Target, ribosomal silencing factor RsfS from Eubacterium: MDLISKIEMISNALEDRKGYDIKKLDVRNVSPMCDAFVIVSGSNKNQLQALCDAVEEVCSDNGIKLKEREGRAESGWILLDYSDIIVHIFSSEMREFYNLDHTWKDASIIA

Starting nanobody, numbered sequentially along its chain: QVQLQESGGGLVQPGGSLRLSCAASGTTSILGLMGWYRQAPGKERELVASITSDGRSRYAESVEGRFTISRDNVKNTLYLQMNSLKPEDTAMYYCRDYQYMSWGQGTQVTVSS

Folding the sequences together gives this model.
Amino acid sequence: MDLISKIEMISNALEDRKGYDIKKLDVRNVSPMCDAFVIVSGSNKNQLQALCDAVEEVCSDNGIKLKEREGRAESGWILLDYSDIIVHIFSSEMREFYNLDHTWKDASIIA
Amino acid sequence: QVQLQESGGGLVQPGGSLRLSCAASGTTSILGLMGWYRQAPGKERELVASITSDGRSRYAESVEGRFTISRDNVKNTLYLQMNSLKPEDTAMYYCRDYQYMSWGQGTQVTVSS
Repeated sequence: MDLISKIEMISNALEDRKGYDIKKLDVRNVSPMCDAFVIVSGSNKNQLQALCDAVEEVCSDNGIKLKEREGRAESGWILLDYSDIIVHIFSSEMREFYNLDHTWKDASIIA
Repeated sequence: QVQLQESGGGLVQPGGSLRLSCAASGTTSILGLMGWYRQAPGKERELVASITSDGRSRYAESVEGRFTISRDNVKNTLYLQMNSLKPEDTAMYYCRDYQYMSWGQGTQVTVSS
């Protein structure tokens, strides 16, 4: 499955679970370790876990293996590492606190 | 390509202090969000502390009040001051960069009486 199709599959799973402020970034020009970030917000820790579970389910169903999972819903930040795609799941508070969107100013936005 | 190199680990008695450093090379830009992680044998790697490019920091509950993360954006160097060390702080400590998704090779901290 090509990169854009994976990103759209992940994005659709996040939308189905009411994830919001979804941002898709092409980071190939700024990172040798991965190709894209998908960033999403959730309203509470139960929704953060549901967003995480939805991504893991759709990726598993399509034979896309999780390399590493970092963080927890209780902390307001979950990172799912699928090697070429990194999915960042944030509470709105933690997303603003870390200001991750600004730290990748050289990345390209994927529409 | 960004490369991260940790230093400053070692053997220390309970109650002691260590200061870890992480030097970044391969870029002239200020790095964004950075963090320190640790991994003890048989355990999952855990976030210890993180710091934004403008100096805002957060800590794992287990280290809050004892550890201080800081950075020098001129030198592109990340620091972790570890005070009041406990045996449960024994782990390999890794520097993490979220802009380039880089890891360092790690530096061992051993707290033993």

Every structure and binding outcome here was predicted by computation, and none was measured in an experiment.

## Mutant 1: position 33

The first substitution was leucine 33 to tyrosine, in the nanobody's CDR1. The starting design could not be placed reliably on RsfS, so Leu33 had no known partners. In terms of predicted binding, this mutant was a step backward from the running best, which remained the starting design. Its placement was also uncertain, leaving no contacts to explain the loss.

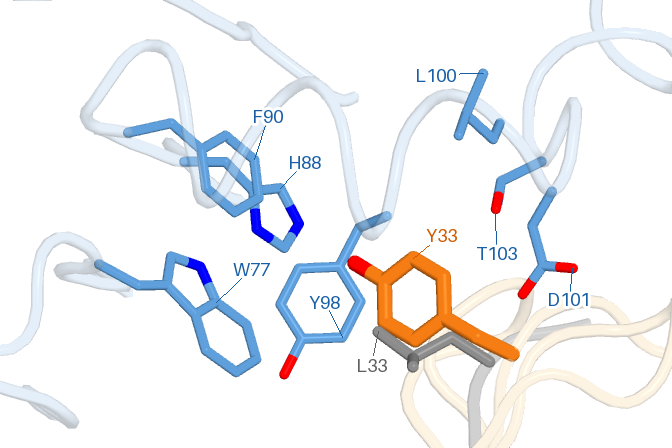
Leucine 33 to tyrosine with target Trp77, Tyr98 and Leu100, showing the old side chain in gray, the new one in orange and the target's residues in blue. The close-ups each come from a single predicted structure, whose polar contacts are dashed; a bond that most other predictions lack is treated as absent in the text.

## Mutant 2: positions 98 and 100

The binder was changed in CDR3 by tyrosine 98 to glycine and tyrosine 100 to aspartate, neither tyrosine having established contacts. Predicted binding was impaired. No dependable binding arrangement emerged, so the idea that removing two aromatic rings cost useful surface was only a guess.

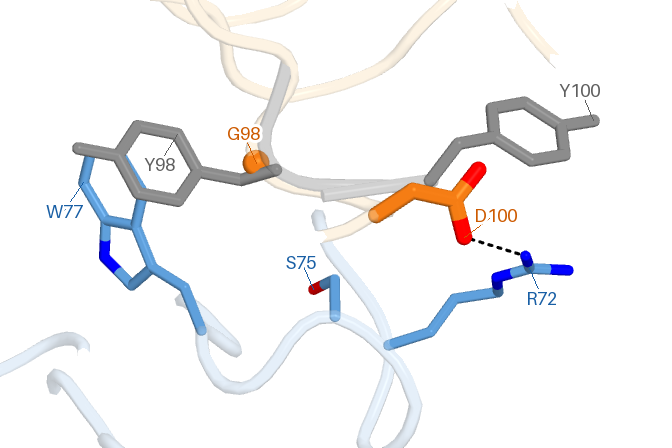
Tyrosine 98 to glycine and tyrosine 100 to aspartate, overlaid, with target Arg72, Ser75 and Trp77.

## Mutant 3: positions 32 and 58

Glycine 32 to lysine in CDR1 was paired with arginine 58 to phenylalanine in CDR2, again with no known contacts for the originals. Modelled binding worsened. The complex stayed unresolved, and neither substitution could be singled out.

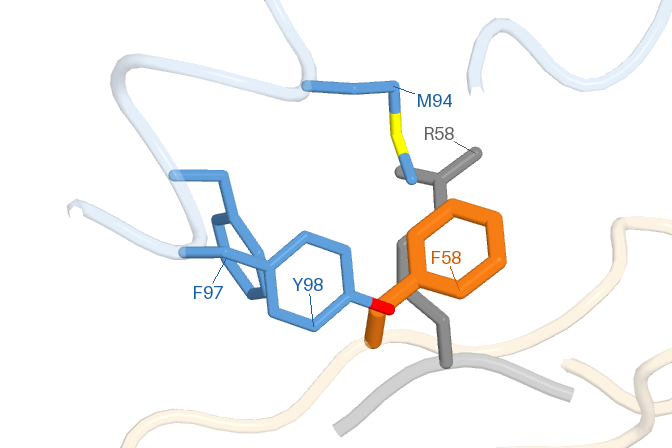
Arginine 58 to phenylalanine with target Met94, Phe97 and Tyr98.

## Mutant 4: positions 32 and 58 again

The same two residues, their partners still unknown, were changed by glycine 32 to glutamate and arginine 58 to tyrosine. For predicted binding, this was neither a gain nor a loss, and the starting design was kept. With no trustworthy structure, the difference from the previous pair went unexplained.

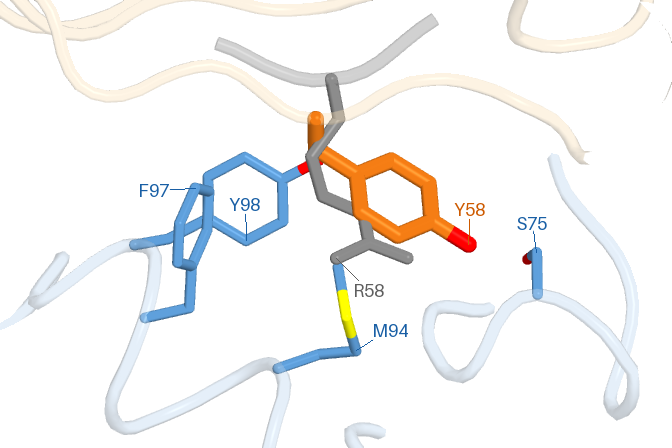
Arginine 58 to tyrosine with target Ser75, Met94, Phe97 and Tyr98.

## Mutant 5: positions 96 and 101

The binder's CDR3 took arginine 96 to tyrosine and methionine 101 to valine, at positions with no assigned contacts. What followed for computed binding was impairment. The pair removed a positive charge and shortened a flexible hydrophobic side chain, but the uncertain placement could not show which mattered.

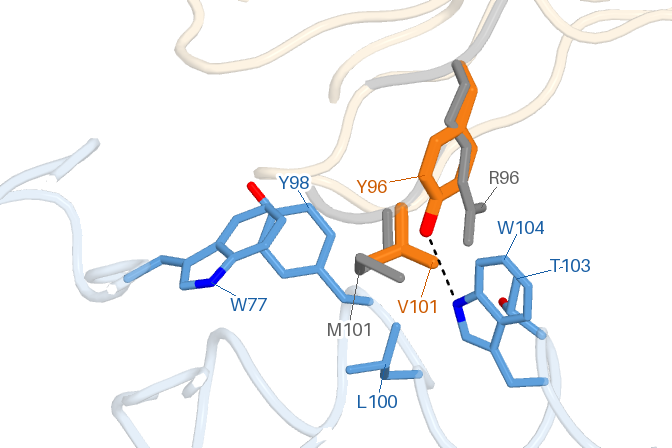
Arginine 96 to tyrosine and methionine 101 to valine, overlaid, with target Trp77, Tyr98 and Trp104.

## Mutant 6: position 58

Arginine 58 to lysine was tried alone, with the partners of this CDR2 arginine still undefined. Predicted binding held, and the running best stayed as it was. Lysine preserved the positive charge, which might account for the tie, though no reliable contacts supported that reading.

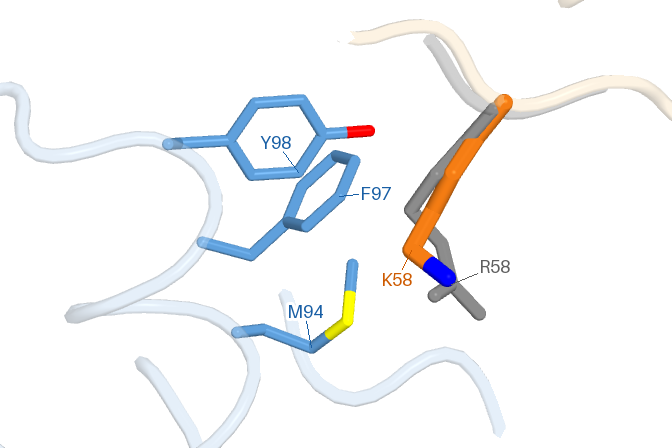
Arginine 58 to lysine with target Met94, Phe97 and Tyr98.

## Mutant 7: position 56

Arginine 56 to isoleucine replaced another CDR2 residue of unknown contacts. In terms of modelled binding, it was a step down from the running best. The structure was too uncertain to say why, but the single substitution suggested that a long, charged side chain served better here than a branched hydrophobic one.

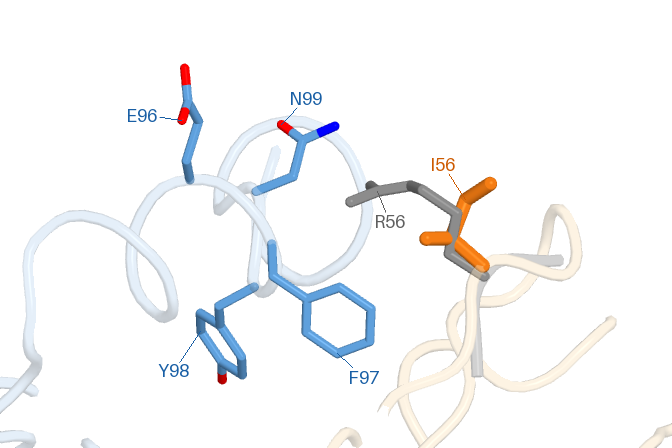
Arginine 56 to isoleucine with target Glu96, Phe97 and Tyr98.

## Mutant 8: positions 98 and 100

The binder was changed by tyrosine 98 to phenylalanine and tyrosine 100 to lysine, the two CDR3 tyrosines still having no defined partners. Predicted binding was enhanced, and this mutant became the running best.

The nanobody now had a credible position on RsfS. Its Phe98 lay against target Trp77, on a strand, and made a backbone hydrogen bond to target Trp104. Its Lys100 made a backbone hydrogen bond to Ser31 in a target loop. Losing the hydroxyl at 98 plausibly suited the hydrophobic neighbourhood of Trp77, but credit belonged to the pair.

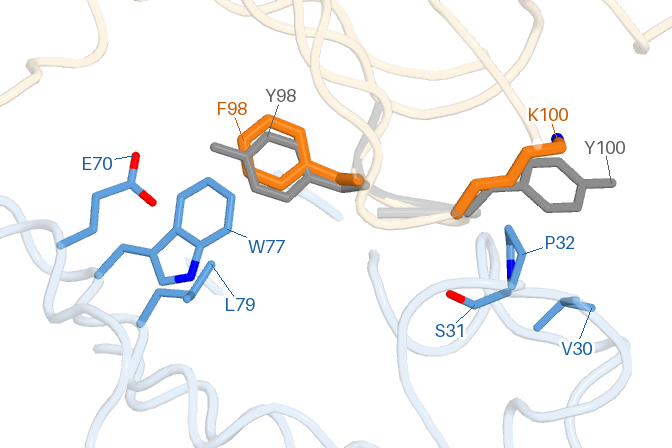
Tyrosine 98 to phenylalanine and tyrosine 100 to lysine with target Ser31, Trp77 and Leu79.

## Mutant 9: positions 50 and 98

Serine 50 to proline in CDR2 came with phenylalanine 98 to leucine in CDR3. Ser50 had hydrogen-bonded to target Tyr98, while the binder's Phe98 had met target Trp77 and Trp104. Modelled binding worsened sharply, and the defined interface disappeared. Proline lacked serine's hydroxyl and could have distorted the backbone, while leucine offered tryptophan no flat ring. Either might have been responsible.

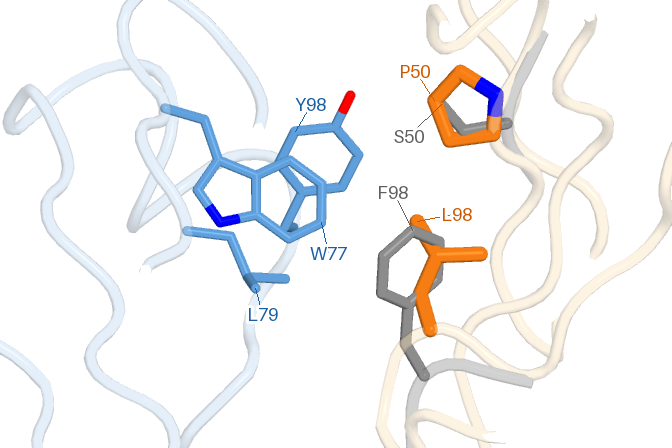
Serine 50 to proline and phenylalanine 98 to leucine, overlaid, with target Trp77, Leu79 and Tyr98.

## Mutant 10: positions 52 and 58

Threonine 52 to isoleucine and arginine 58 to phenylalanine both altered CDR2 where it faced a target helix. Thr52 had rested on that helix's Phe97 and Tyr98, and Arg58 on its Met94 and Phe97. For predicted binding, this was a large step backward. The binder could no longer be placed with confidence. Added bulk may have crowded the helix, so a hydrophobic patch did not necessarily welcome any hydrophobic partner.

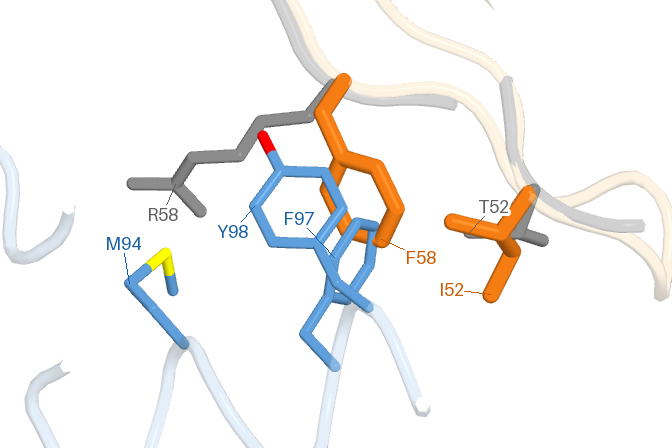
Threonine 52 to isoleucine and arginine 58 to phenylalanine, overlaid, with target Met94, Phe97 and Tyr98.

## Mutant 11: positions 33 and 96

The binder received leucine 33 to glutamate in CDR1 and arginine 96 to alanine in CDR3. Leu33 had leaned on target Tyr98, and Arg96 had formed a salt bridge with Glu70 on a target strand. The computed result was severe impairment of binding, with no reliable complex. Alanine could not make that salt bridge, and glutamate put a charge where a hydrophobic contact had been. Both were plausible causes.

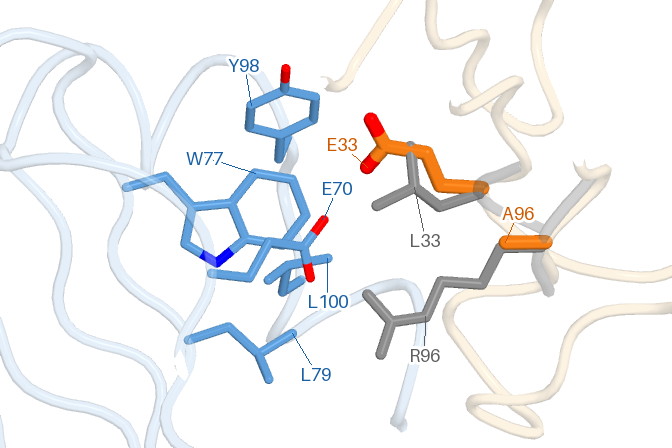
Leucine 33 to glutamate and arginine 96 to alanine, overlaid, with target Glu70, Trp77 and Tyr98.

## Mutant 12: positions 33 and 52

Leucine 33 to proline was combined with threonine 52 to valine. In CDR1, Leu33 had touched target Tyr98, and in CDR2, Thr52 had touched target Phe97 and Tyr98. Predicted binding improved greatly, and both substitutions entered the running best.

Pro33 contacted target Leu100, while Val52 kept both aromatic partners. The binder's Ser50 and Phe98 now pressed against target Tyr98, and its Arg58 gained a salt bridge to target Glu93. In exchange, binder Tyr37 lost its hydrogen bond to target Glu70, binder Arg56 lost one to the target's Phe97 backbone, and binder Met101 left target Cys34.

Valine is about threonine's size, with a methyl in place of the hydroxyl, which probably suited the aromatic rings. The compact proline may have let the surfaces settle closer. Their separate contributions were not tested.

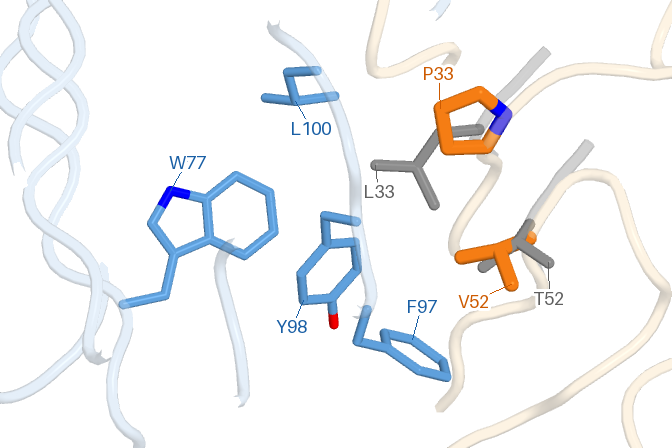
Leucine 33 to proline and threonine 52 to valine with target Phe97, Tyr98 and Leu100.

## Mutant 13: positions 101 and 102

Methionine 101 to glycine and serine 102 to tyrosine changed adjacent CDR3 residues. Met101 had nestled against target Met33, Phe37 and His88, whereas Ser102 had only grazed target Met33. In terms of modelled binding, the mutant fell far behind the running best, and its placement became uncertain. Glycine probably left a hydrophobic site empty, although the large tyrosine could also have interfered.

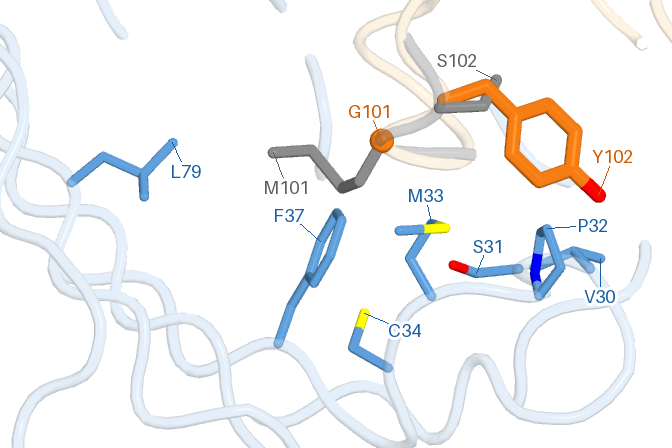
Methionine 101 to glycine and serine 102 to tyrosine, overlaid, with target Met33, Phe37 and Leu79.

## Mutant 14: positions 58 and 102

The binder was changed by arginine 58 to tyrosine in CDR2 and serine 102 to histidine in CDR3. Arg58 had paired with target Glu93 and lain along target Met94 and Phe97, while Ser102 had brushed target Met33. Predicted binding was heavily impaired, and no dependable interface remained. Tyrosine could not replace the salt bridge. It had been tolerated in mutant 4, but before there was a defined interface to lose. Histidine may have contributed too.

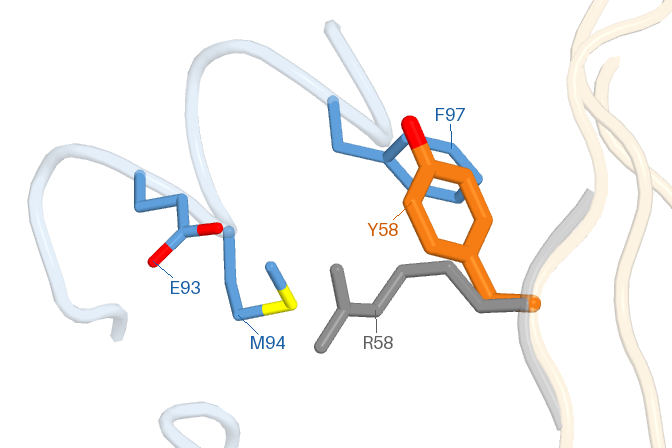
Arginine 58 to tyrosine, overlaid, with target Glu93, Met94 and Phe97.

## Mutant 15: position 102

Serine 102 to isoleucine was made alone, at the CDR3 residue that just reached target Met33. Modelled binding improved, making this the running best. Ile102 sat against Pro32 and Met33 in the target loop, while the binder's Met101 gave up target Met33 and gained target Leu79. A nonpolar side chain probably covered this greasy loop better than serine's small hydroxyl had.

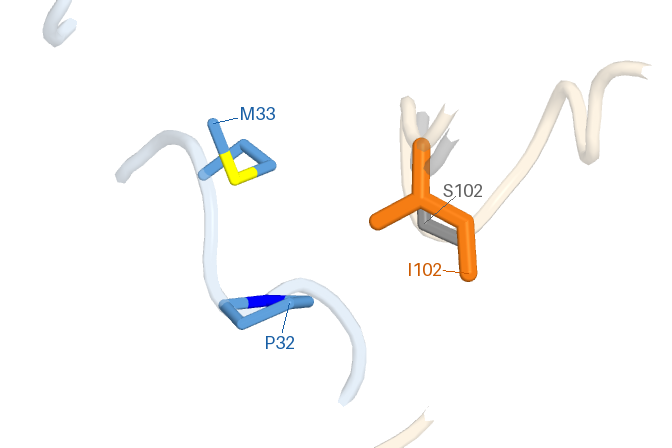
Serine 102 to isoleucine with target Pro32 and Met33.

## Mutant 16: positions 58 and 100

Arginine 58 to lysine in CDR2 accompanied lysine 100 to tyrosine in CDR3. Arg58 had engaged target Glu93, Met94 and Phe97, and Lys100 had made a backbone hydrogen bond to target Ser31. For predicted binding, this was a step backward from the running best.

The new residues kept all those interactions, and Tyr100 even added contact with target Val30. However, binder Met101 lost target Leu79 and Ile86, and binder Ile102 lost target Met33. The tyrosine may have nudged its neighbours out of place, though Lys58 could not be cleared.

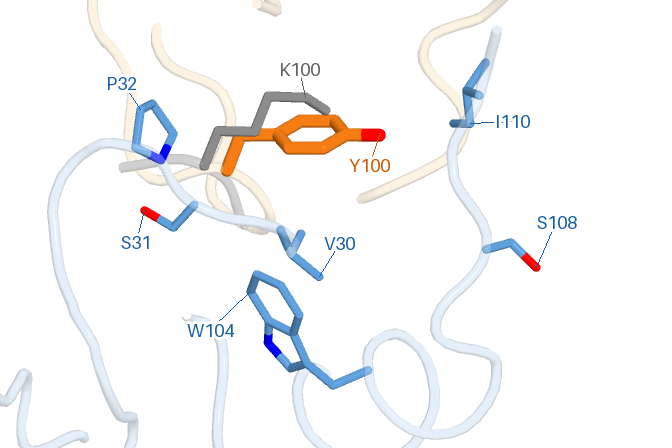
Lysine 100 to tyrosine with target Val30, Ser31 and Pro32.

## Mutant 17: position 56

The binder took arginine 56 to valine, replacing a CDR2 side chain that had lain against target Phe97. What followed for computed binding was a large loss. Val56 made no lasting contact with RsfS, and binder Met101 lost target Ile86. Together with the isoleucine in mutant 7, this suggested that short, branched side chains could not reach the ring as arginine did.

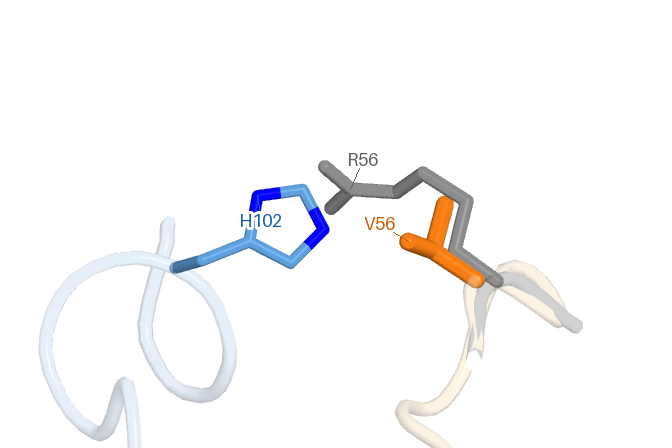
Arginine 56 to valine, overlaid, with target His102.

## Mutant 18: position 52

Valine 52 to isoleucine added one carbon to the CDR2 residue resting on target Phe97 and Tyr98. Predicted binding worsened, and the mutant was set aside. Ile52 still touched both rings, but binder Arg56 lost its contact with target Phe97. The site apparently had little spare room, which also fitted the result with isoleucine in mutant 10.

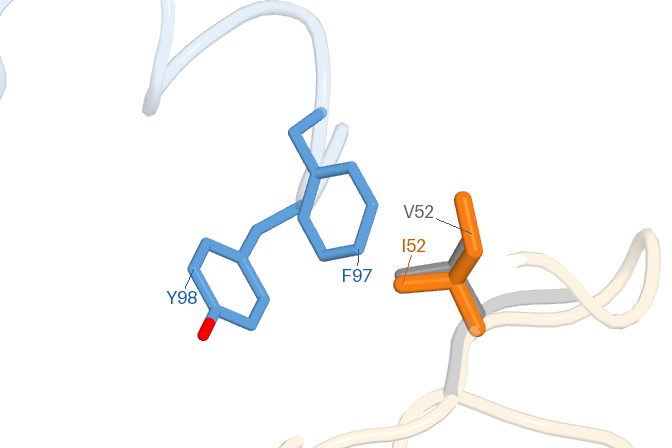
Valine 52 to isoleucine with target Phe97 and Tyr98.

## The best design and what RsfS wants

Mutant 15 was the best overall, with a confidently modelled interface and predicted binding far better than the start. It carried leucine 33 to proline, threonine 52 to valine, tyrosine 98 to phenylalanine, tyrosine 100 to lysine and serine 102 to isoleucine.

Final sequence: QVQLQESGGGLVQPGGSLRLSCAASGTTSILGPMGWYRQAPGKERELVASIVSDGRSRYAESVEGRFTISRDNVKNTLYLQMNSLKPEDTAMYYCRDFQKMIWGQGTQVTVSS

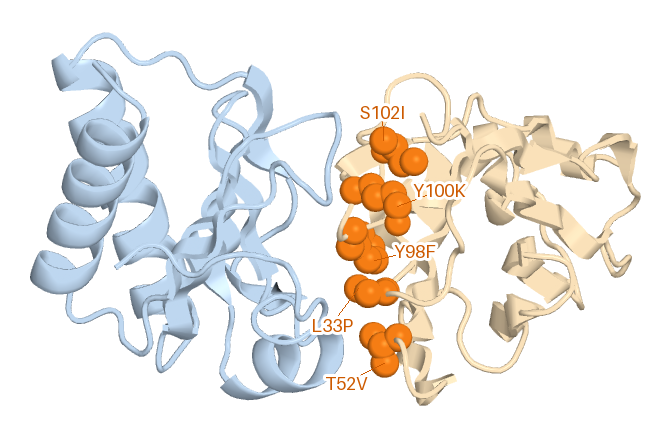
The whole final complex, with the target in pale blue, the binder in pale orange and side chains that differ from the start as orange spheres.

Against the target's helix, the predictions favored a closely fitted CDR2. Ser50 hydrogen-bonded to target Tyr98, a small hydrophobic Val52 covered target Phe97 and Tyr98, and a long Arg56 reached target Phe97. Arg58 combined a positive charge for target Glu93 with contact along target Met94 and Phe97. In CDR1, proline at 33 was favored, though tested only alongside Val52.

Against the target's strands and loops, they favored a CDR3 with a positive Arg96 for target Glu70 and an aromatic Phe98 for target Trp77 and Tyr98. Binder Gln99 lay against target Trp104, and binder Lys100 made a backbone hydrogen bond to target Ser31. Hydrophobic side chains completed the interface, Met101 meeting target Phe37, Leu79 and Ile86, and Ile102 meeting target Pro32 and Met33.

The clearest things to avoid, according to the predictions, were short branched residues at binder position 56 and extra bulk at 52. On weaker evidence from paired substitutions, they also disfavored removing the charge at 58 or 96, losing the ring at 98, shrinking 101, and placing proline at 50, glutamate at 33 or aromatic rings at 100 and 102.